Antibody variants against an archaeal Peptidase S24/S26A/S26B/S26C domain-containing protein

The site posed a problem of mixed chemistry. On this archaeal Peptidase S24/S26A/S26B/S26C domain-containing protein, strands carrying aliphatic side chains and lysines lay beside loops rich in charged and polar residues. An antibody Fv had to cover both surfaces while compensating for the water it displaced.

Target sequence: MRFFGNSMFPTLKSGKPVKIIPIRHCTYKDVKVGDIVSYWSSGFNRDGKPRFWHKANVVHRIIGKTPTCALIKGDNREYVEKVFYNKINGKILL

Starting Fv: VH: QVQLQQSGPRLVRPSQTLSLTCAISGDTDPPAIALLSWIRQSPSRGLEWLGRTLYLGVSYNEYAVSVKSRITVNPDTSRNQFTLQLNSVTPEDTALYYCARREIDPDKPSKFYWGQGTLVTVSS VL: QSALTQPASVSGSPGQSITISCTGTSSNIGSNDAVTWYQQHPDKAPKVLLYYVSNRASGVSSRFSGSKSGNTASLTISGLQAEDQADYHCSSYPTSNEWVFGGGTKLTVL

In silico complex, binder last:
């Protein structure tokens, strides 16, 4: 898989291949703070502004965890998202 | 309507710890995510971001490189407040200190709140 | 030296449009959309006008708009009014995971 965009710059550079370990039925135990994960994002965002995609598989970093959701942020992005664990579908190996 | 009220000393001696508190009131409809920050302002350096934390009892902190070794920002959800602790201060830390809160909800514009500012002088 | 460069001052007459620039590098503005603009009146805390380049904060007039091209972000104030006389700051979130600010711009309404 190739990563595109600047949201994980400089950790992940646009156009570079990345190795993804698939995760089925992700739960609290399957991921930890610091993991870079792929997850299913809605497409409408957090600050009341739509993205230009309705639905996307996004690659960002887990910065915190609750029993029900991960708190996720791109390394080169300011905003923080709450993401239910069942939306996480892979872990990125660096 | 959310309000941020700052408290703490206005004079701190060099090598001591600067401690400031930001109390949050009027938070009757909590947001999905609240980001809590400290920013300072001086004539010589302008605005400087110091660090931020999450309010929801989850430990996540980001700190400015210039103060990273000396700073702690802590939420205190039981008292509806958050604190700044800056160790080993010097006169270069003299500034007007602000706390700030950004409320993030899905599909709504962010709301931003600032405290009134606390002028802290570091001097012998 | 501020990480982001702003003009020290700009001026305009009521009713005109003015633009304030905020220039950085590829690592703080070019690769990042977290540009925030602040208005600060004398002896007041800053007030967020725009975030993510062009999103207006709650209660901010549509006279304030923002854009970014390359390594430069811009705040445009249309229909300039006397109460717009203030200091204006920009900030961004560079790859170092910290917010950085411009040096500020004093806007004078003539």
């Amino acid at each position: 898989m190739r990563f595109f965009g600047n949201s994980m710059f400089p950790t992940l550079k646009s156009g570079k291949p990345v190795k993804i370990i698939p995760i089925r039925h992700c739960t609290y135990k399957d991921v930890k703070v610091g993991d870079i994960v792929s997850y299913w994002s809605s497409g409408f965002n957090r600050d009341g502004k739509p993205r230009f995609w309705h639905k996307a598989n996004v690659v960002h970093r887990i910065i915190g965890k609750t029993p029900t959701c991960a708190l996720i942020k791109g390394d080169n992005r300011e905003y923080v998202e709450k993401v239910f664990y069942n939306k996480i579908n892979g872990k990125i190996l660096l | 309507q959310v309000q941020l009220q700052q408290s703490g000393p206005r004079l701190v001696r060099p090598s001591q710890t600067l401690s400031l508190t930001c109390a949050i009131s009027g938070d009757t409809d909590p947001p999905a995510i609240a980001l809590l920050s400290w920013i300072r302002q001086s004539p010589s350096r302008g605005l400087e971001w110091l660090g931020r934390t999450l309010y929801l009892g989850v430990s996540y902190n980001e700190y400015a490189v210039s103060v990273k070794s000396r700073i702690t920002v802590n939420p205190d959800t039981s008292r509806n407040q958050f604190t700044l602790q800056l160790n080993s201060v010097t006169p270069e830390d003299t500034a007007l200190y602000y706390c700030a809160r950004r409320e993030i909800d899905p599909d709504k514009p962010s709301k931003f709140y600032w405290g009134q500012g606390t002028l802290v002088t570091v001097s012998s | 030296q501020s990480a982001l460069t702003q003009p020290a001052s700009v001026s305009g007459s009521p009713g005109q449009s003015i633009t304030i620039s905020c220039t950085g590098t590829s690592s703080n503005i070019g690769s990042n959309d977290a540009v925030t603009w602040y208005q600060q009146h004398p002896d007041k805390a800053p007030k967020v006008l725009l975030y993510y380049v062009s999103n207006r904060a709650s209660g901010v007039s549509s006279r304030f708009s923002g854009s970014k091209s390359g390594n430069t972000a811009s705040l445009t104030i249309s229909g300039l009014q006397a109460e717009d006389q203030a200091d204006y700051h920009c900030s961004s979130y560079p790859t170092s995971n910290e917010w950085v600010f411009g040096g500020g711009t004093k806007l004078t309404v003539l």

All structures and binding effects described here were predicted by computation, and none was measured. H: and L: mark the binder's heavy and light chains, and unprefixed numbered residues belong to the target. Numbering is sequential along each chain. Each step was compared with the parent sequence, meaning the best design up to that point.

Step 1 changed H:Tyr60 to Val and L:Thr95 to Asn. The CDR-H2 tyrosine had rested on Ile63, and the CDR-L3 threonine on Phe9, Pro10 and Asn76. Predicted binding with this pair worsened, and the parent sequence was kept. No reliable pose emerged, so the loss could not be traced to either position.

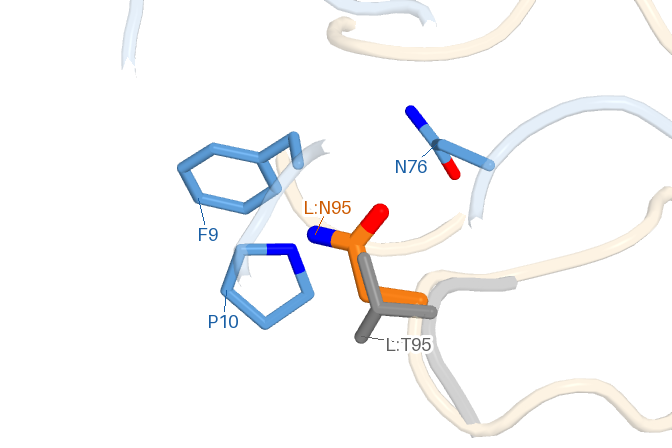
L:Thr95 to Asn, overlaid on the parent pose near Phe9, Pro10 and Asn76, with the old side chain gray, the new one orange and target residues blue. Throughout, dashed lines are the polar contacts of just the one model drawn; some don't hold up in repeat predictions, and the text doesn't count them.

Step 2 changed L:Tyr52 to Phe in CDR-L2. The tyrosine had lain against Asp47 and Tyr79 and hydrogen-bonded to Glu78 and the Tyr79 backbone. The variant was predicted to bind worse and was set aside. Its placement was uncertain, but only a hydroxyl had been removed, suggesting that a wholly nonpolar side chain suited these acidic surroundings poorly.

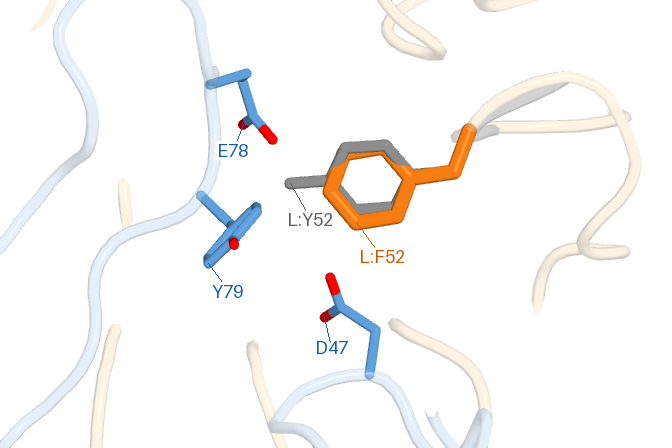
L:Tyr52 to Phe, overlaid on the parent pose near Asp47, Glu78 and Tyr79.

Step 3 changed H:Leu54 to Ile in CDR-H2 and H:Asp107 to Tyr in CDR-H3. The leucine had only grazed Leu71, as the aspartate had Phe44, Asn45 and Gly48. With both substitutions made, computed binding went up, and the variant became the parent sequence. H:Ile54 packed against Leu71 and Val80, and H:Tyr107 against target Phe52. Better nonpolar packing at either position probably outweighed the loss of the polar links from H:Arg102 and H:Ser110 to Asp47.

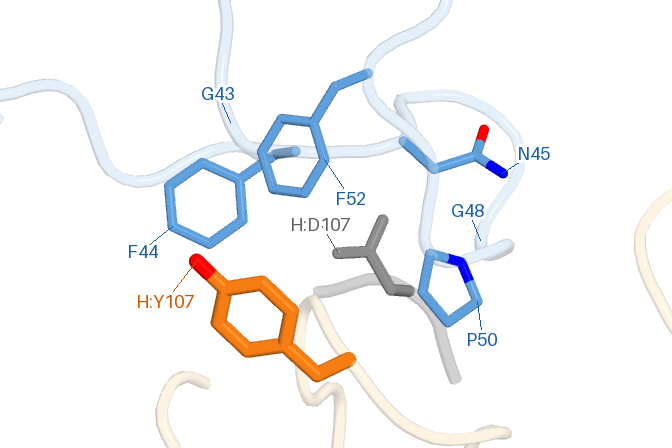
H:Asp107 to Tyr, with target Phe44, Asn45, Gly48 and Phe52.

Step 4 changed H:Pro31 to Asp in CDR-H1 and H:Leu56 to Tyr in CDR-H2. The proline had made no lasting contact, while the leucine had touched Thr66, Leu71 and Lys82. Modelled binding improved greatly, and both substitutions were carried forward. H:Asp31 formed a backbone hydrogen bond with Lys82, and H:Tyr56 added Cys69 to the leucine's contacts. The broader ring plausibly covered the strands better, although its share of the gain was not isolated.

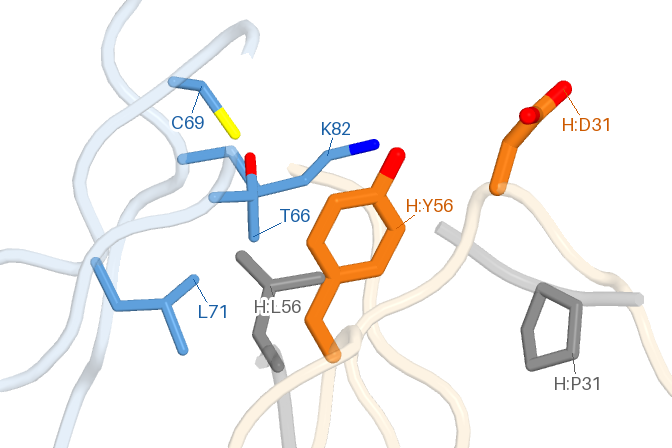
H:Leu56 to Tyr and H:Pro31 to Asp near Thr66, Cys69, Leu71 and Lys82, with the earlier binder overlaid on the variant's pose.

Step 5 changed H:Ile33 to Met and H:Tyr56 to Ala. The CDR-H1 isoleucine had sat against Leu71, Val80, Glu81 and Lys82, and the tyrosine against Thr66, Cys69, Leu71 and Lys82. This variant was predicted to bind far worse and was dropped. Methionine lost Leu71, alanine lost Thr66 and Cys69, and the H:Asp31 hydrogen bond disappeared. Thinner packing over the strands was the likely cause.

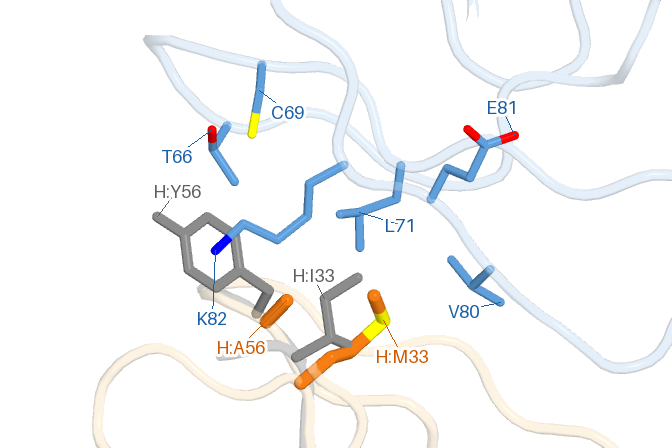
H:Ile33 to Met and H:Tyr56 to Ala, with Thr66, Cys69, Leu71, Val80 and Lys82.

Step 6 changed H:Tyr56 to Phe and L:Tyr52 to Gln. The heavy-chain ring had covered the same strand patch, while the light-chain ring had touched Gly48 and hydrogen-bonded to Glu78. Expected binding stayed about level, and the parent sequence stood. H:Phe56 retained Cys69, Leu71 and Lys82, whereas L:Gln52 only brushed Arg46, Glu78 and Tyr79. Unless opposing effects cancelled, the heavy-chain hydroxyl was dispensable and a polar amide was tolerable beside the acidic loops.

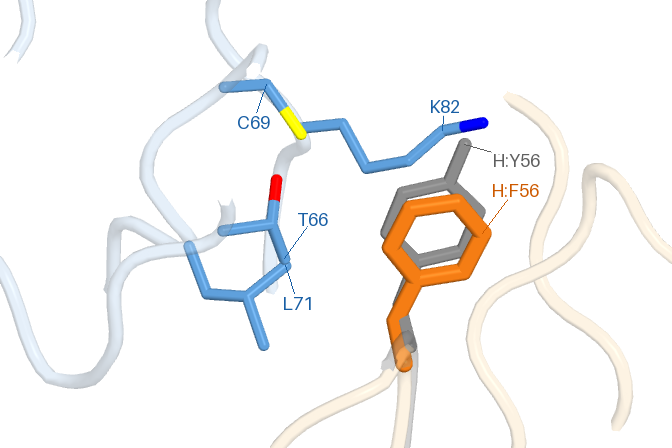
H:Tyr56 to Phe, with Thr66, Cys69, Leu71 and Lys82.

Step 7 changed H:Arg52 to Lys and H:Tyr60 to Glu, both in CDR-H2. The arginine had formed a salt bridge with Glu78 and a hydrogen bond to its backbone, and the tyrosine had covered Ile63. Predicted binding worsened sharply, and neither substitution was kept. No dependable pose was found. Lysine may have lacked arginine's hydrogen-bonding geometry, or a carboxylate may have been costly beside Ile63.

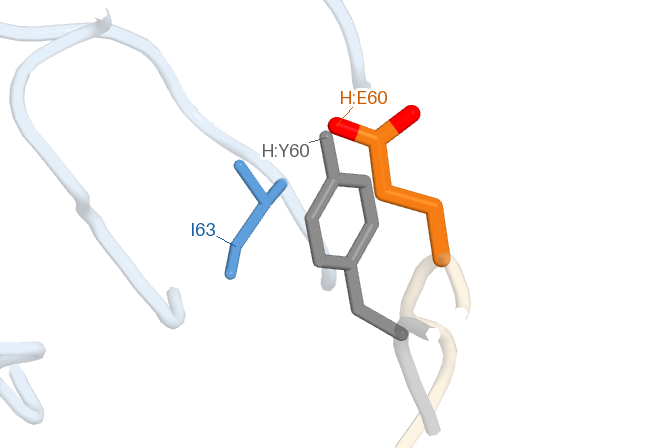
H:Tyr60 to Glu, overlaid on the parent pose beside Ile63.

Step 8 changed H:Ile33 to Asp and L:Thr95 to His. The isoleucine had contacted Leu71, Val80, Glu81 and Lys82, and the threonine Asn76. The modelled interface bound far worse, so the pair was discarded. H:Asp33 formed a salt bridge with Lys82 but gave up its packing, and the H:Asp31 hydrogen bond was lost. L:His95 met Phe9 and made a backbone hydrogen bond with Asn76. One reading was that an ion pair could not repay the lost hydrophobic contact.

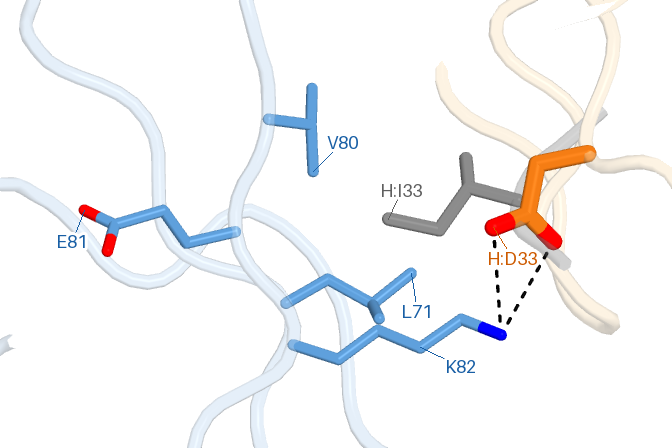
H:Ile33 to Asp, with Leu71, Val80, Glu81 and Lys82.

Step 9 changed L:Pro94 to Thr, at a CDR-L3 position without persistent target contact. Computed binding went up, and this variant became the parent sequence. The threonine only skimmed Asn76, too little to explain the gain. Elsewhere H:Ile104 met Phe44, L:Tyr52 settled against Glu78 and L:Ser31 made a backbone hydrogen bond with Asn6, while L:Thr95 left Asn76. Removing proline's backbone constraint may have let the interface adjust.

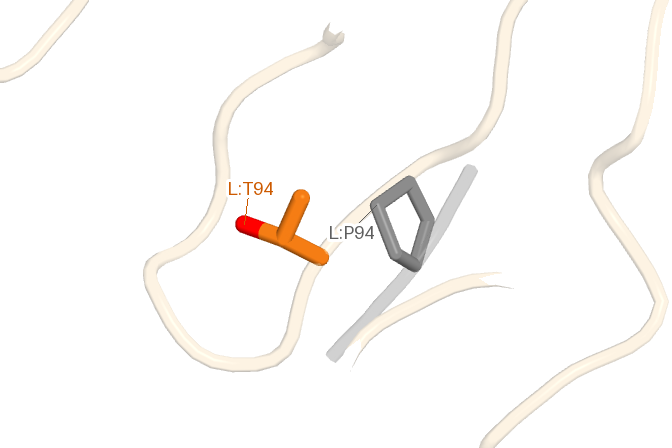
L:Pro94 to Thr, with no target residue near enough to be drawn.

Step 10 changed H:Ile33 to Val and L:Ala34 to Thr. The isoleucine had packed against Val80, Glu81 and Lys82, and the CDR-L1 alanine had scarcely reached Glu78. Predicted binding with the pair worsened, and it was not retained. Valine lost Glu81, although threonine gained fuller contact with Glu78. Every replacement of H:Ile33 had accompanied a loss, suggesting a preference for its shape, but each had come with a second substitution.

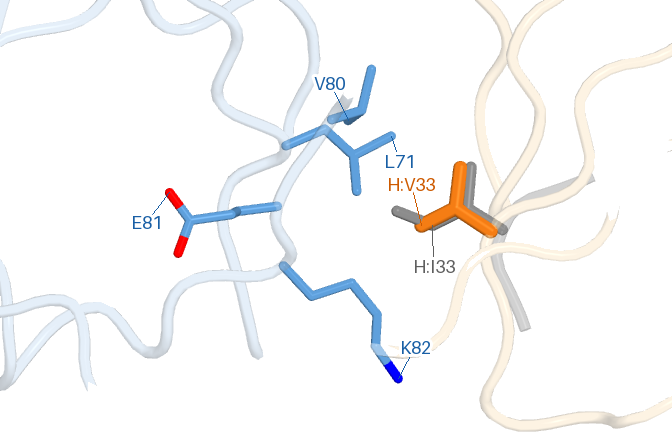
H:Ile33 to Val, with Leu71, Val80, Glu81 and Lys82.

Step 11 changed H:Ile54 to Asp, where the isoleucine had lain against Ile63 and Val80. The variant was predicted to bind far worse and was dropped. Aspartate kept only a glancing contact with Val80, H:Arg52 lost its salt bridge to Glu78, and H:Tyr56 left Cys69. A short, charged side chain probably cost both packing and hydration on this hydrophobic patch.

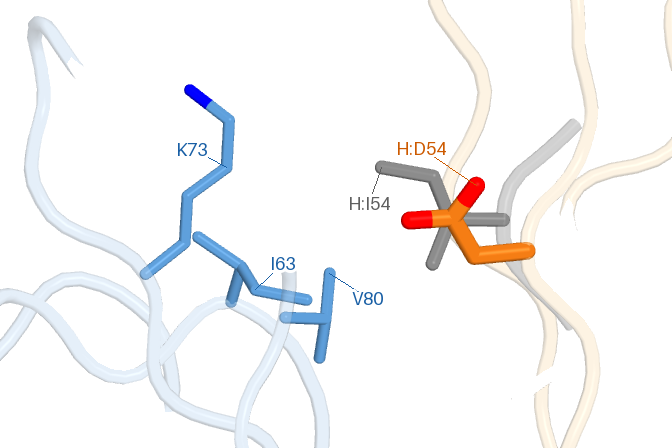
H:Ile54 to Asp, with Ile63, Lys73 and Val80.

Step 12 changed H:Tyr56 to Glu, replacing the ring over Cys69, Leu71 and Lys82. Expected binding went down steeply, and the parent sequence stood. The variant could not be placed reliably. Any attraction to Lys82 apparently fell short of replacing the ring's nonpolar surface.

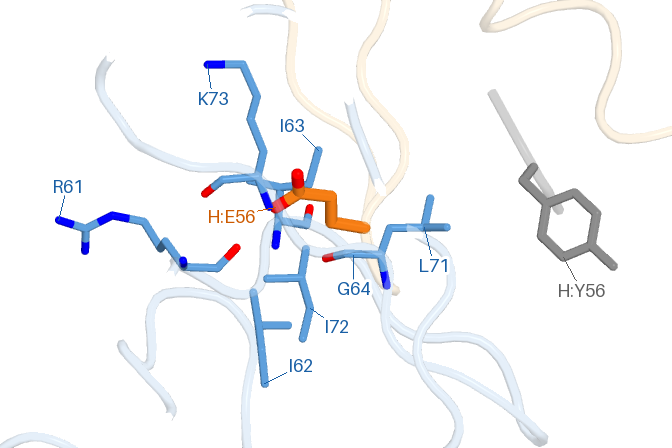
H:Tyr56 to Glu, overlaid on the parent pose, with Ile63, Gly64, Leu71 and Lys73.

Step 13 changed H:Tyr56 to Arg and L:Tyr52 to His. The former tyrosine had covered Cys69, Leu71 and Lys82, and the latter had both touched and hydrogen-bonded to Glu78. Modelled binding worsened greatly, and the pair was set aside. H:Arg56 lost Cys69 and brought positive charge close to Lys82. L:His52 hydrogen-bonded to Asp47 and Glu78, which made the arginine the likelier, though unproven, cause.

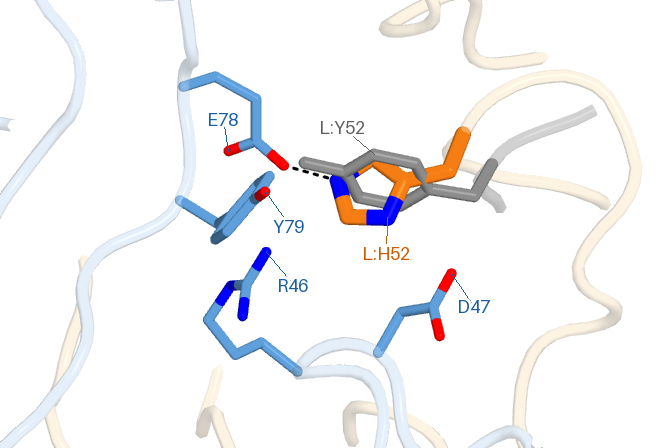
L:Tyr52 to His, with Arg46, Asp47, Glu78 and Tyr79.

Step 14 changed H:Arg102 to Asn in CDR-H3, where the arginine had formed a salt bridge with Glu78. The computed interface bound about as well as before, and the parent sequence was kept. Asparagine made no stable contact. The bridge seemed to add little, perhaps because H:Arg52 and L:Tyr52 already supplied polar partners for Glu78.

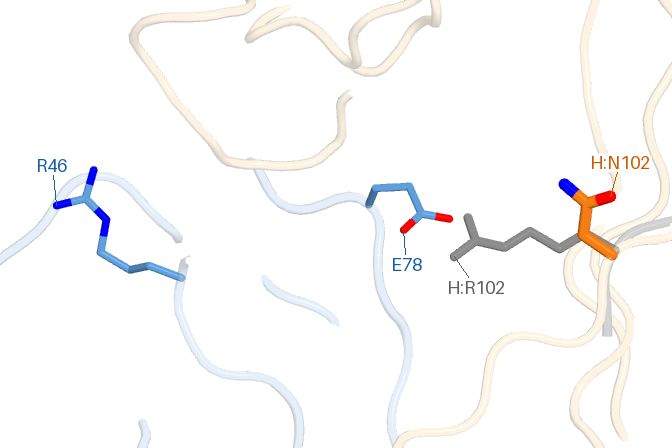
H:Arg102 to Asn, with Arg46 and Glu78.

Step 15 changed H:Tyr56 to Ala and H:Val58 to Ile. The tyrosine had rested on Cys69, Leu71 and Lys82, and the CDR-H2 valine on Gly64, Lys65 and Leu71. Predicted binding went down, and neither substitution was kept. Alanine lost Cys69, the new isoleucine lost Lys65, and H:Ile54 left Ile63. Reduced coverage of the strands again offered a likely explanation.

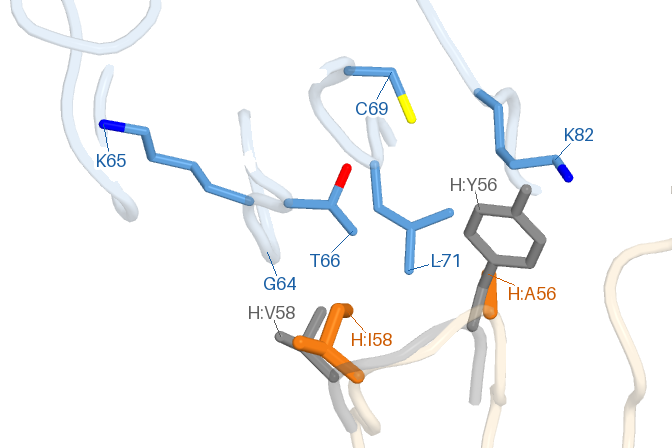
H:Val58 to Ile and H:Tyr56 to Ala, with Gly64, Lys65, Cys69, Leu71 and Lys82.

The best design was the step 9 variant, which carried H:Pro31 to Asp, H:Leu54 to Ile, H:Leu56 to Tyr, H:Asp107 to Tyr and L:Pro94 to Thr. It was predicted to bind far better than the start, with a confidently modelled interface.

Final Fv: VH: QVQLQQSGPRLVRPSQTLSLTCAISGDTDPDAIALLSWIRQSPSRGLEWLGRTIYYGVSYNEYAVSVKSRITVNPDTSRNQFTLQLNSVTPEDTALYYCARREIDPYKPSKFYWGQGTLVTVSS VL: QSALTQPASVSGSPGQSITISCTGTSSNIGSNDAVTWYQQHPDKAPKVLLYYVSNRASGVSSRFSGSKSGNTASLTISGLQAEDQADYHCSSYTTSNEWVFGGGTKLTVL

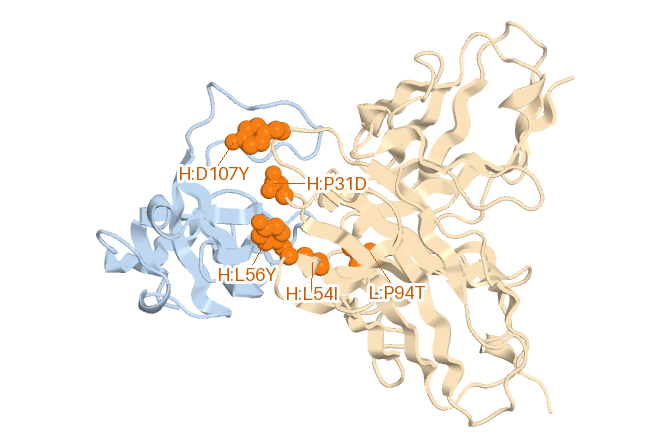
The whole final complex, with the target pale blue, the binder pale orange and side chains that differ from the start as orange spheres.

Overall, the predictions favored uncharged, closely fitting side chains over the target's strands: H:Ile33 on Val80 through Lys82, H:Ile54 on Ile63 and Val80, and an aromatic ring at H:56 over Cys69, Leu71 and Lys82. H:Val58 and H:Tyr60 extended that cover, and H:Asp31 added a backbone hydrogen bond. Around Glu78 they favored keeping H:Arg52 and a polar group at L:52, while H:Arg102 was replaceable. L:Tyr93 and L:Trp99 also contacted Glu78, and H:Glu62 paired with Lys73, but these were never varied. Threonine was preferred to proline at L:94. The predictions argued against phenylalanine at L:52 and, from paired substitutions, against shrinking H:33 or H:56. Above all, they argued against placing charge on the hydrophobic strand patch, even where a nearby lysine offered a salt bridge.